The binder covers a patch of helix, strand and loop on a bacterial YdhG-like domain-containing protein, where hydrophobic side chains lie among polar and positively charged ones.

Target: MAKQKIELNSEVSAFLDALEHPLRPVIEELRIGILSADNNLTESIKWNGPNYSLGGEDRITMRVQPPTSASIQLIFHRGAKKQERPKSKLIDDPSNLLIWKENDRAVATFKSVADLEEEQPHLTAIVKKWLSAAK

Starting antibody Fv: VH: EVQLQESGPSLVKPSQTLSLTCSVTGDSILFHDWSWIRKFPGNKLEYMGYIFLADDTYYHPSLKSRISITRDTSKNQYYLQLNSVTTEDTATYYCARDFGDYWGQGTSVTVSS VL: DIVLTQSPATLSVTPGDSVSLSCRASQSIGKNLHWYQQKSHESPRLLIKYASQLESGIPSRFSGSGSGTDFTLSINSVETEDFGMYFCQQIYTNPQTFGGGTKLEIK

This is the structural model for those sequences.
Amino acid sequence: MAKQKIELNSEVSAFLDALEHPLRPVIEELRIGILSADNNLTESIKWNGPNYSLGGEDRITMRVQPPTSASIQLIFHRGAKKQERPKSKLIDDPSNLLIWKENDRAVATFKSVADLEEEQPHLTAIVKKWLSAAK
Amino acid sequence: EVQLQESGPSLVKPSQTLSLTCSVTGDSILFHDWSWIRKFPGNKLEYMGYIFLADDTYYHPSLKSRISITRDTSKNQYYLQLNSVTTEDTATYYCARDFGDYWGQGTSVTVSS
Amino acid sequence: DIVLTQSPATLSVTPGDSVSLSCRASQSIGKNLHWYQQKSHESPRLLIKYASQLESGIPSRFSGSGSGTDFTLSINSVETEDFGMYFCQQIYTNPQTFGGGTKLEIK
């Protein structure tokens, strides 16, 4: 089986180093988990946290502020461009990991590496579905 | 060019509600933290709170019982409401993006009978 | 709340002098400290983020250093436009807090 190369953006790593977030292990596993879902994802800093884009379109943003927060959130969205709202939720999530704010905006929350390890298969499925459905 | 502009009354009577608007251009208020910060006479700055994605809010504990921060994404505006004001709330009020990488020009508010 | 103590409260200098402004945190905040300048009748202007990162458009005579509890803003060869208030801010934990400020004034 082929090993997929995960390229962590050095500017994102430097940003996270400066934060000294106690949940850095959770952040690191989320970075890898997101990037491993699609080879064409790119990682950057946007909106004061790690941000993930596909084909130049922003799709997933990690909330890491403040560094003393008890949890890390992933925000699934369709970017800042004005778009018509979907009539229904963009994907189905049978794991109920997502908390929906709009039909095209949802949040997953992680408090520990143990939480993330338990949810990792669900997270991977959600990331893949989101990238496909958000176009 | 990100720009923030405060608007609202410059004079409010004690026990009334202070209501301010921040109009944002050059950025979408869906993302970032959108903050209110005030500067008291004597140059003391206080970070009052913010609203961020999903309409979640954070409020300074000393203000929690009387502050509300809301937004209207269709107008690209966000709002401060501070209830039951006293003369101790006399300050210059700023809207700011995130921790303060962009600031509005500030609006001076006096609480006086 | 994390208390930030700035010293001195006032610093009187002649243009061309080099100066250092101190900010001390009541607990370790890593590098989660920003520096602002506020001139009379203006809004605060971000100078330095994360203790040492010069903000775009800020003159290189400004620099920041420190980590943990002790932070310094340095101005190499003060210019007449630099007089005003300087504030530090911690963004490590909520509530975010500011120092009491240092007034940089002409001697």
């Amino acid at each position: 089986m082929a090993k997929q190369k995960i390229e962590l953006n050095s500017e994102v790593s430097a940003f996270l180093d400066a934060l000294e977030h106690p949940l850095r292990p959770v952040i690191e596993e989320l970075r890898i988990g997101i990037l491993s879902a699609d080879n064409n994802l790119t990682e950057s800093i946007k909106w004061n946290g790690p941000n993930y884009s596909l084909g130049g379109e922003d799709r997933i943003t990690m909330r890491v502020q403040p560094p003393t927060s008890a949890s890390i959130q992933l925000i699934f969205h369709r970017g800042a461009k004005k778009q018509e709202r979907p009539k229904s939720k963009l994907i189905d999530d049978p794991s109920n990991l997502l908390i929906w704010k709009e039909n095209d905006r949802a949040v997953a929350t992680f408090k520990s590496v143990a939480d993330l390890e338990e949810e990792q298969p669900h997270l991977t499925a959600i990331v893949k579905k989101w990238l496909s459905a958000a176009k | 060019e990100v720009q923030l502009q405060e608007s609202g009354p410059s004079l409010v009577k004690p026990s009334q509600t202070l209501s301010l608007t921040c109009s944002v251009t050059g950025d979408s208020i869906l993302f970032h933290d959108w903050s209110w910060i005030r500067k008291f006479p004597g140059n003391k700055l206080e970070y009052m709170g913010y609203i961020f994605l999903a309409d979640d809010t954070y409020y300074h504990p000393s203000l929690k019982s009387r502050i509300s921060i809301t937004r209207d994404t269709s107008k690209n505006q966000y709002y401060l409401q501070l209830n039951s004001v006293t003369t101790e709330d006399t300050a210059t009020y700023y809207c700011a993006r995130d921790f303060g990488d962009y600031w509005g020009q500030g609006t001076s508010v006096t609480v006086s009978s | 709340d994390i208390v930030l103590t700035q010293s001195p409260a006032t610093l009187s200098v002649t243009p061309g002098d080099s100066v250092s402004l101190s900010c001390r945190a009541s607990q370790s905040i890593g590098k989660n400290l920003h520096w602002y300048q506020q001139k009379s009748h203006e809004s605060p202007r971000l100078l330095i983020k994360y203790a040492s990162q010069l903000e775009s458009g800020i003159p290189s005579r400004f620099s920041g250093s420190g980590s943990g509890t002790d932070f310094t803003l340095s101005i190499n060869s003060v210019e007449t436009e630099d007089f005003g208030m300087y504030f530090c801010q911690q963004i490590y934990t909520n509530p975010q807090t500011f120092g009491g400020g240092t007034k940089l004034e002409i001697k």

Residues are numbered sequentially along each chain. Those marked VH or VL belong to the binder, and all others to the target. Every structure and binding outcome here is computed, not measured. Each round is compared with the working design, the best so far, and only swaps that improve on it are carried forward.

Q: VH Phe31 in CDR-H1 rests against Trp47, His77, Gly79 and Ala80, while VH Phe99 in CDR-H3 grazes Asn48. What is expected of VH Phe31→Lys with VH Phe99→Gly?

A: Binding is predicted to be greatly impaired. The lysine still meets Trp47 and Ala80, but the glycine makes no steady contact and the binder shifts position. Losing aromatic bulk may be responsible, though the swaps cannot be judged separately.

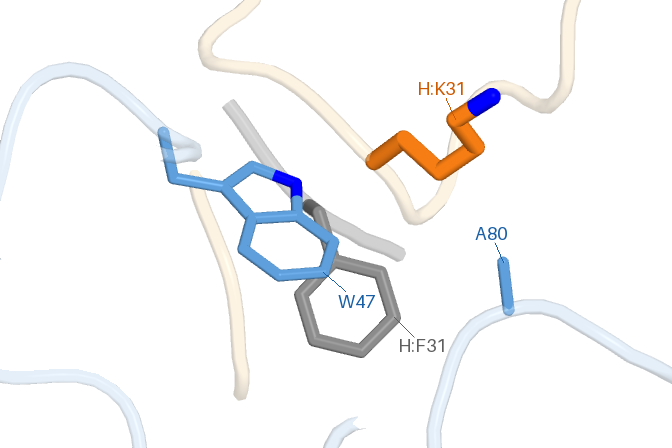
VH Phe31→Lys near Trp47 and Ala80, with the old binder laid onto the new pose, the old side chain gray, the new one orange and target residues blue. Throughout, dashed lines are the polar contacts of just the one model drawn; some don't hold up in repeat predictions, and the text doesn't count them.

Q: VL Tyr50 in CDR-L2 lies against Phe15, Ala18 and Leu19 and hydrogen-bonds to Gln65. Is VL Tyr50→Met predicted to be an improvement?

A: No, it is roughly equal, so the tyrosine stays. Methionine keeps only the Ala18 contact, suggesting that the ring's other contacts contribute little here.

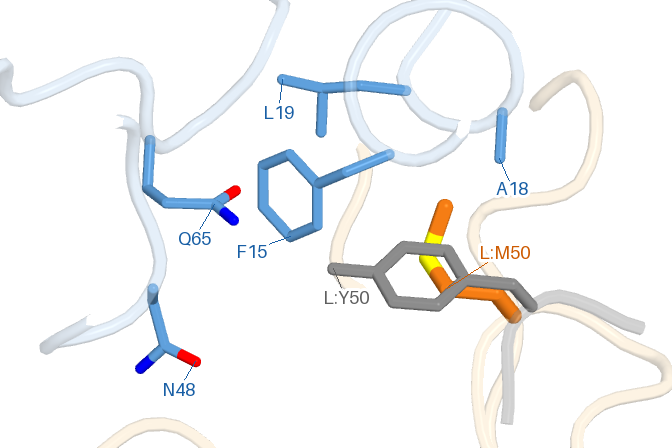
VL Tyr50→Met with Phe15, Ala18, Leu19, Asn48 and Gln65.

Q: VH His32 in CDR-H1 leans on Trp47. Does VH His32→Asn make a better predicted binder?

A: No, a worse one. Asparagine still touches Trp47, while elsewhere VL Tyr92 loses a backbone-to-backbone hydrogen bond with Thr68. A small amide may be a poorer partner for tryptophan than an aromatic ring.

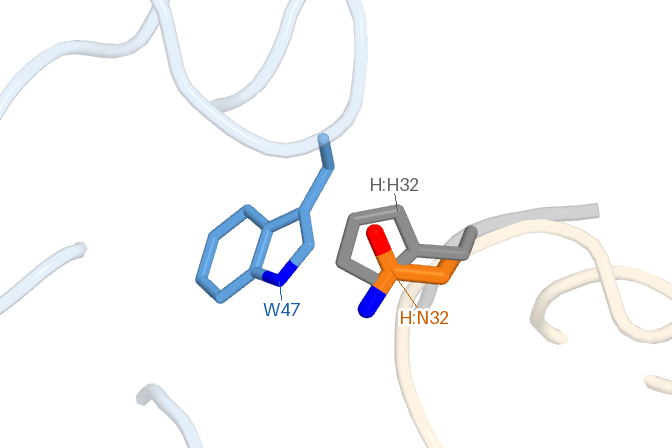
VH His32→Asn beside Trp47.

Q: VL Asn32 in CDR-L1 touches Leu19 and hydrogen-bonds to its backbone. VL Tyr92 in CDR-L3 covers Pro67 and Thr68, with backbone hydrogen bonding to the latter. Is VL Asn32→Leu with VL Tyr92→Glu a favourable change?

A: No, it is predicted to be strongly unfavourable. Leucine meets Pro67 instead of Leu19, and glutamate holds only Thr68. Hydrogen bonds from VH Tyr50 to Arg63 and from VL Tyr50 to Gln65 also disappear. Leucine's side chain cannot hydrogen-bond and glutamate offers proline no ring, so either swap could contribute.

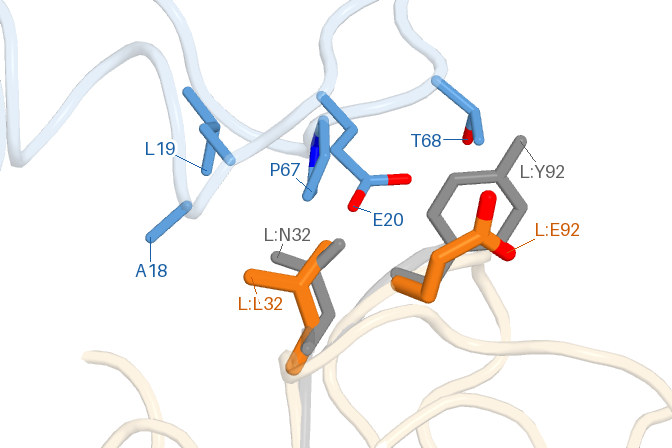
VL Asn32→Leu and VL Tyr92→Glu with Ala18, Leu19, Glu20, Pro67 and Thr68.

Q: VH Leu53 in CDR-H2 sits against Ile75 and Arg105. What is the expected outcome of VH Leu53→Met?

A: Predicted binding improves, and the swap enters the working design. Methionine keeps Ile75, reaches His77 and makes a backbone hydrogen bond to Arg105, although VH Ala54 eases off Lys101. The longer, unbranched side chain probably follows this strand surface better.

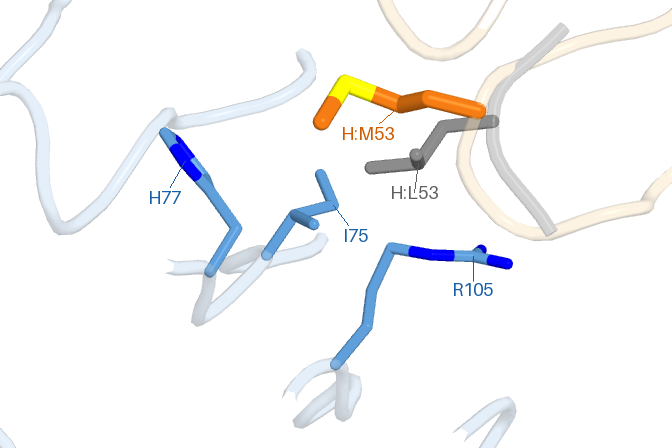
VH Leu53→Met with Ile75, His77 and Arg105.

Q: VH Phe99 brushes Asn48, and VL Tyr92 lies over Pro67 and Thr68. Is VH Phe99→Leu with VL Tyr92→Asn predicted to improve on the working design?

A: No, it is a step backward. Leucine settles against Asn48, but asparagine retains only a backbone hydrogen bond to Thr68, and neighbouring VL Thr93 lets go of that residue. A looser hold on this loop may matter, though neither swap is isolated.

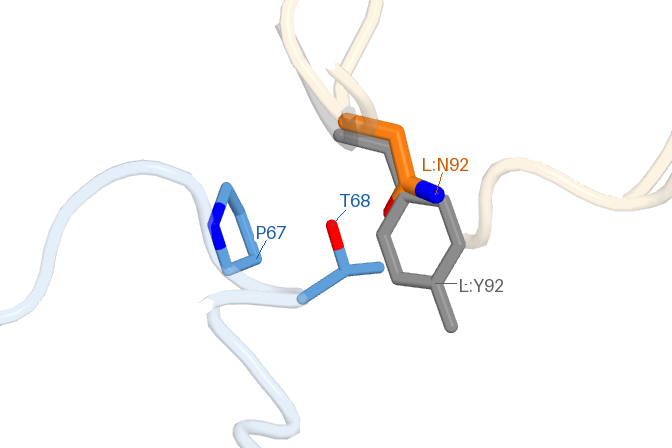
VL Tyr92→Asn beside Pro67 and Thr68.

Q: VH Asp98 in CDR-H3 hydrogen-bonds to Asn48. Does VH Asp98→Val make a better binder?

A: No, a worse one is predicted. Valine only skims Asn48, and VH Tyr50 loses its hydrogen bond to Arg63. VH Phe99 gains contact with Asn48 and Gln65, which apparently does not repay the lost polar interactions.

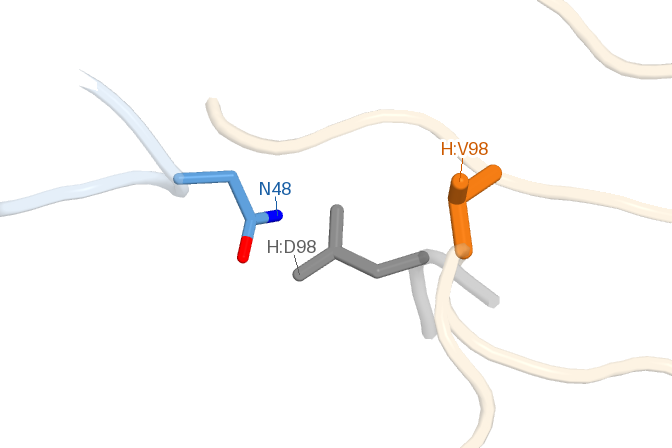
VH Asp98→Val beside Asn48.

Q: VH Asp33 in CDR-H1 forms a salt bridge with Arg63. Is VH Asp33→Trp favourable for binding?

A: Yes, it is predicted to be favourable and is kept. Tryptophan spreads across Asn48, Arg63 and Gln65, while VH Asp56 takes over the salt bridge. VH Met53 also gains Trp47, and VH Phe99 gains Gln65. The likely benefit is more buried surface with the arginine's charge still paired.

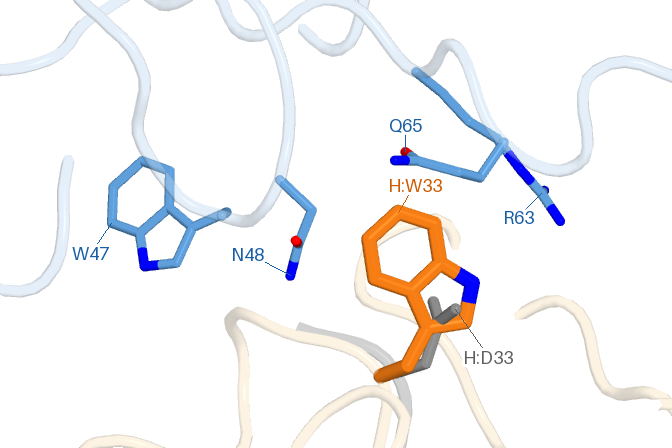
VH Asp33→Trp with Trp47, Asn48, Arg63 and Gln65.

Q: VH Phe52 in CDR-H2 presses against Arg63 and Ile75. What is expected of VH Phe52→Gln?

A: Predicted binding is impaired. Glutamine touches and hydrogen-bonds to Arg63 but leaves Ile75, and VH Trp33 and VH Tyr50 lose their hold on the arginine. The ring may help organise this cluster in a way the amide cannot.

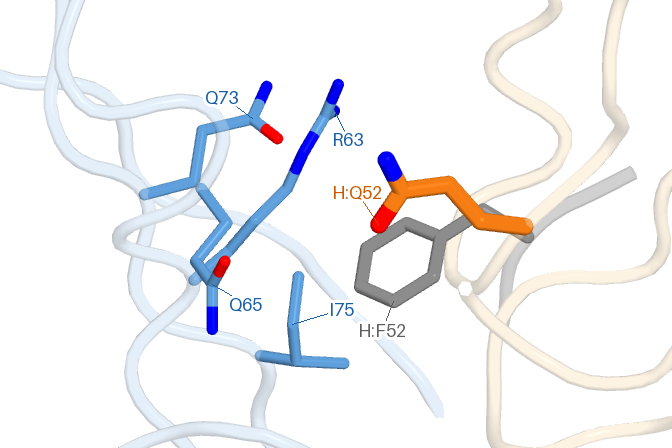
VH Phe52→Gln with Arg63, Gln65, Gln73 and Ile75.

Q: VL Ile91 in CDR-L3 only just reaches Pro66 and Pro67. Is VL Ile91→Met predicted to be an improvement?

A: No, it is roughly equal, and the isoleucine stays. Methionine makes glancing contact with those prolines and Gln65, so the position probably lies too far out for this swap to matter.

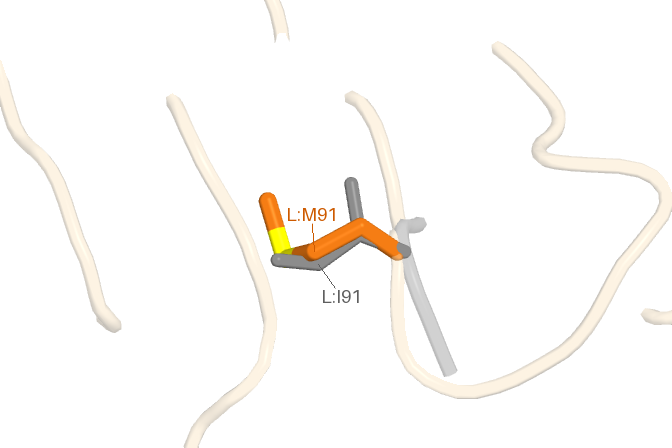
VL Ile91→Met, with no target residue close enough to be drawn.

Q: VH Tyr50 in CDR-H2 hydrogen-bonds to Arg63. Does VH Tyr50→Lys make a better predicted binder?

A: No, a far worse one. Lysine finds no lasting contact, VH Asp55 loses its salt bridge to Arg105, and VL Asn32 loses its hydrogen bond to Leu19. Replacing the arginine's partner with a like charge plausibly unsettles the wider interface.

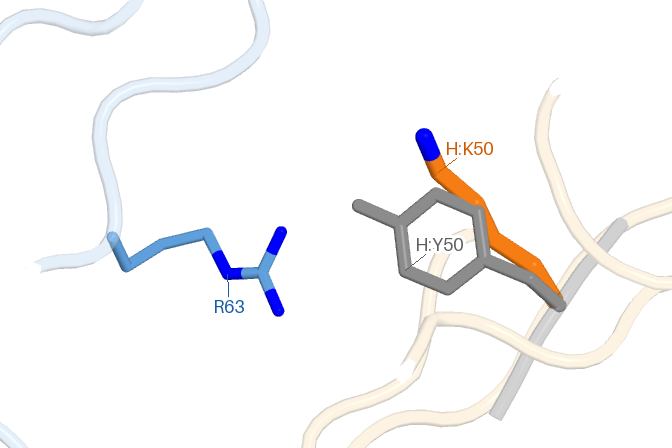
VH Tyr50→Lys beside Arg63.

Q: VH His32 still rests on Trp47. Is VH His32→Tyr a favourable change?

A: It is predicted to be neutral, so the histidine remains. Tyrosine keeps the Trp47 contact, though CDR-H3 loses interactions with Asn48 and Gln65. Taken with the asparagine result, this suggests that an aromatic ring is what counts here.

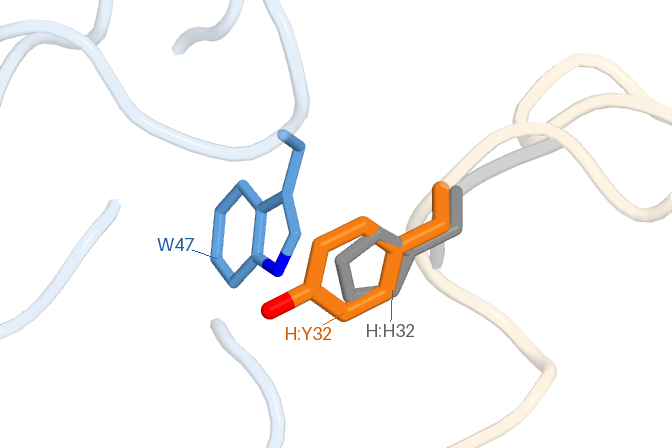
VH His32→Tyr beside Trp47.

Q: VH Asp55 in CDR-H2 touches Lys101 and forms a salt bridge with Arg105, while VL Tyr92 covers Pro67 and Thr68. What is expected of VH Asp55→Glu with VL Tyr92→Ile?

A: Binding is predicted to be impaired. Glutamate keeps Lys101 but loses the salt bridge and lies near the like-charged Glu102. Isoleucine keeps Pro67 and backbone hydrogen bonding to Thr68. The misplaced charge is a plausible cause, but the isoleucine may share the blame.

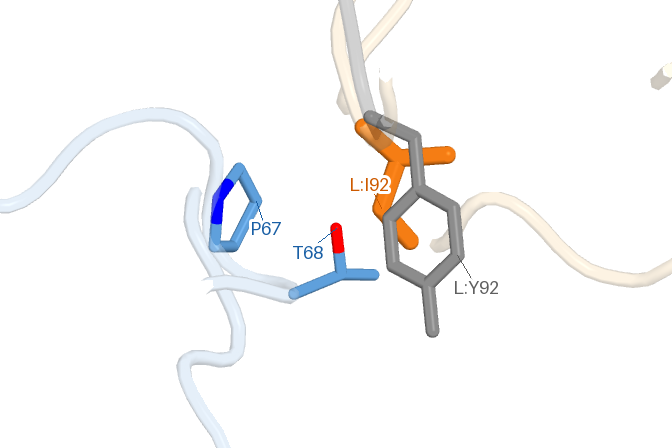
VL Tyr92→Ile beside Pro67 and Thr68.

Q: VH Phe99 now lies against Gln65. Is VH Phe99→Val predicted to improve on the working design?

A: No, it is a large step backward. Valine makes no consistent contact, VH Met53 leaves Trp47, and VL Tyr50 leaves Leu19. The short side chain probably cannot fill the ring's space, consistent with the paired rounds that put glycine or leucine here.

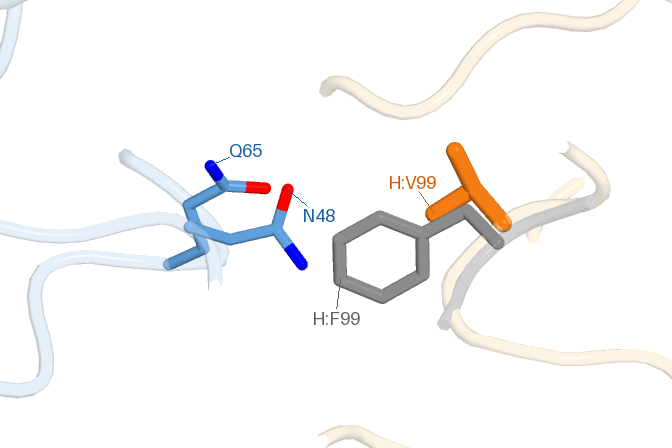
VH Phe99→Val with Asn48 and Gln65.

Q: VH Phe31 contacts Trp47, His77, Gly79 and Ala80, while VH Ala54 in CDR-H2 lightly brushes Gln73, Ile75, Lys101, Arg105 and Val107. Does VH Phe31→Leu with VH Ala54→Asp make a better predicted binder?

A: Yes, it does, and both swaps are kept. Leucine holds Trp47, Gly79 and Ala80, leaving His77 to VH Met53. Aspartate forms a salt bridge with Arg63 and nestles against Ile75 and Val107, while VH Trp33 gains a hydrogen bond to the Trp47 backbone. Better charge pairing and a closer fit may both help, so neither swap takes sole credit.

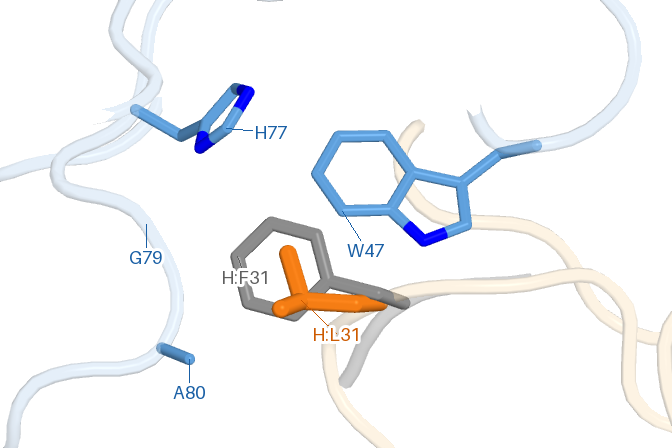
VH Phe31→Leu with Trp47, His77, Gly79 and Ala80.

Q: VL Tyr92 touches Pro67 and Thr68, with a backbone hydrogen bond to the latter. Is VL Tyr92→Met favourable for binding?

A: It is predicted to be neither favourable nor harmful, so the tyrosine stays. Methionine reproduces those contacts, suggesting that a long nonpolar side chain can stand in for the ring.

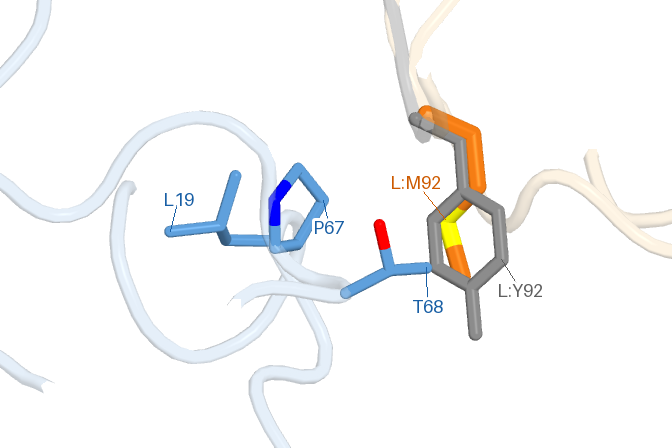
VL Tyr92→Met with Leu19, Pro67 and Thr68.

The best design overall carries VH Phe31→Leu, VH Asp33→Trp, VH Leu53→Met and VH Ala54→Asp. It is predicted to bind far better than the starting design, and its interface is modelled with confidence.

Final design: VH: EVQLQESGPSLVKPSQTLSLTCSVTGDSILLHWWSWIRKFPGNKLEYMGYIFMDDDTYYHPSLKSRISITRDTSKNQYYLQLNSVTTEDTATYYCARDFGDYWGQGTSVTVSS VL: DIVLTQSPATLSVTPGDSVSLSCRASQSIGKNLHWYQQKSHESPRLLIKYASQLESGIPSRFSGSGSGTDFTLSINSVETEDFGMYFCQQIYTNPQTFGGGTKLEIK

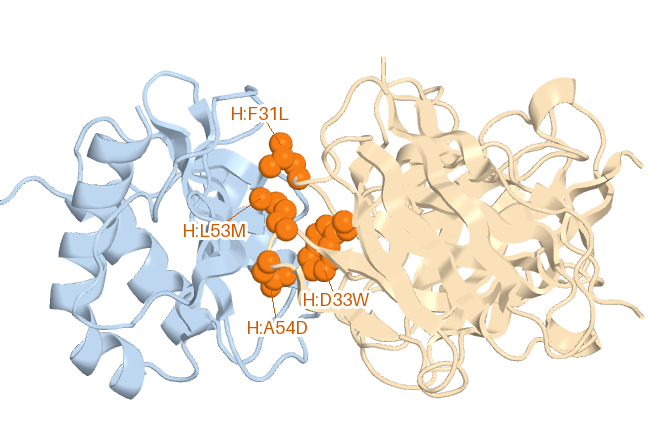
The whole final complex, with the target pale blue, the binder pale orange and side chains that differ from the start as orange spheres.

The predictions favour a binder that surrounds Arg63 with rings and acids: VH Trp33 and VH Phe52 against it, VH Tyr50 hydrogen-bonding to it, and VH Asp54 and VH Asp56 pairing with its charge. Nearby, VH Asp55 pairs with Arg105. The surface around Trp47, Ile75 and His77 suits flexible, hydrophobic VH Met53, with nonpolar VH Leu31 and a ring at VH position 32 also meeting Trp47. Asn48 and Gln65 are best covered by the large ring of VH Phe99.

On the light chain, the favoured design keeps VL Asn32 hydrogen-bonded to the Leu19 backbone, tyrosine or equally methionine at VL position 92 over Pro67 and Thr68, and VL Thr93 against Thr68. VL positions 50 and 91 tolerate methionine without gain.

The predictions argue against lysine at VH position 50, amides in place of the rings at VH positions 32 and 52, valine in place of VH Asp98, and a small side chain at VH position 99. They allow a salt bridge to be traded for broader contact where another acid takes it over.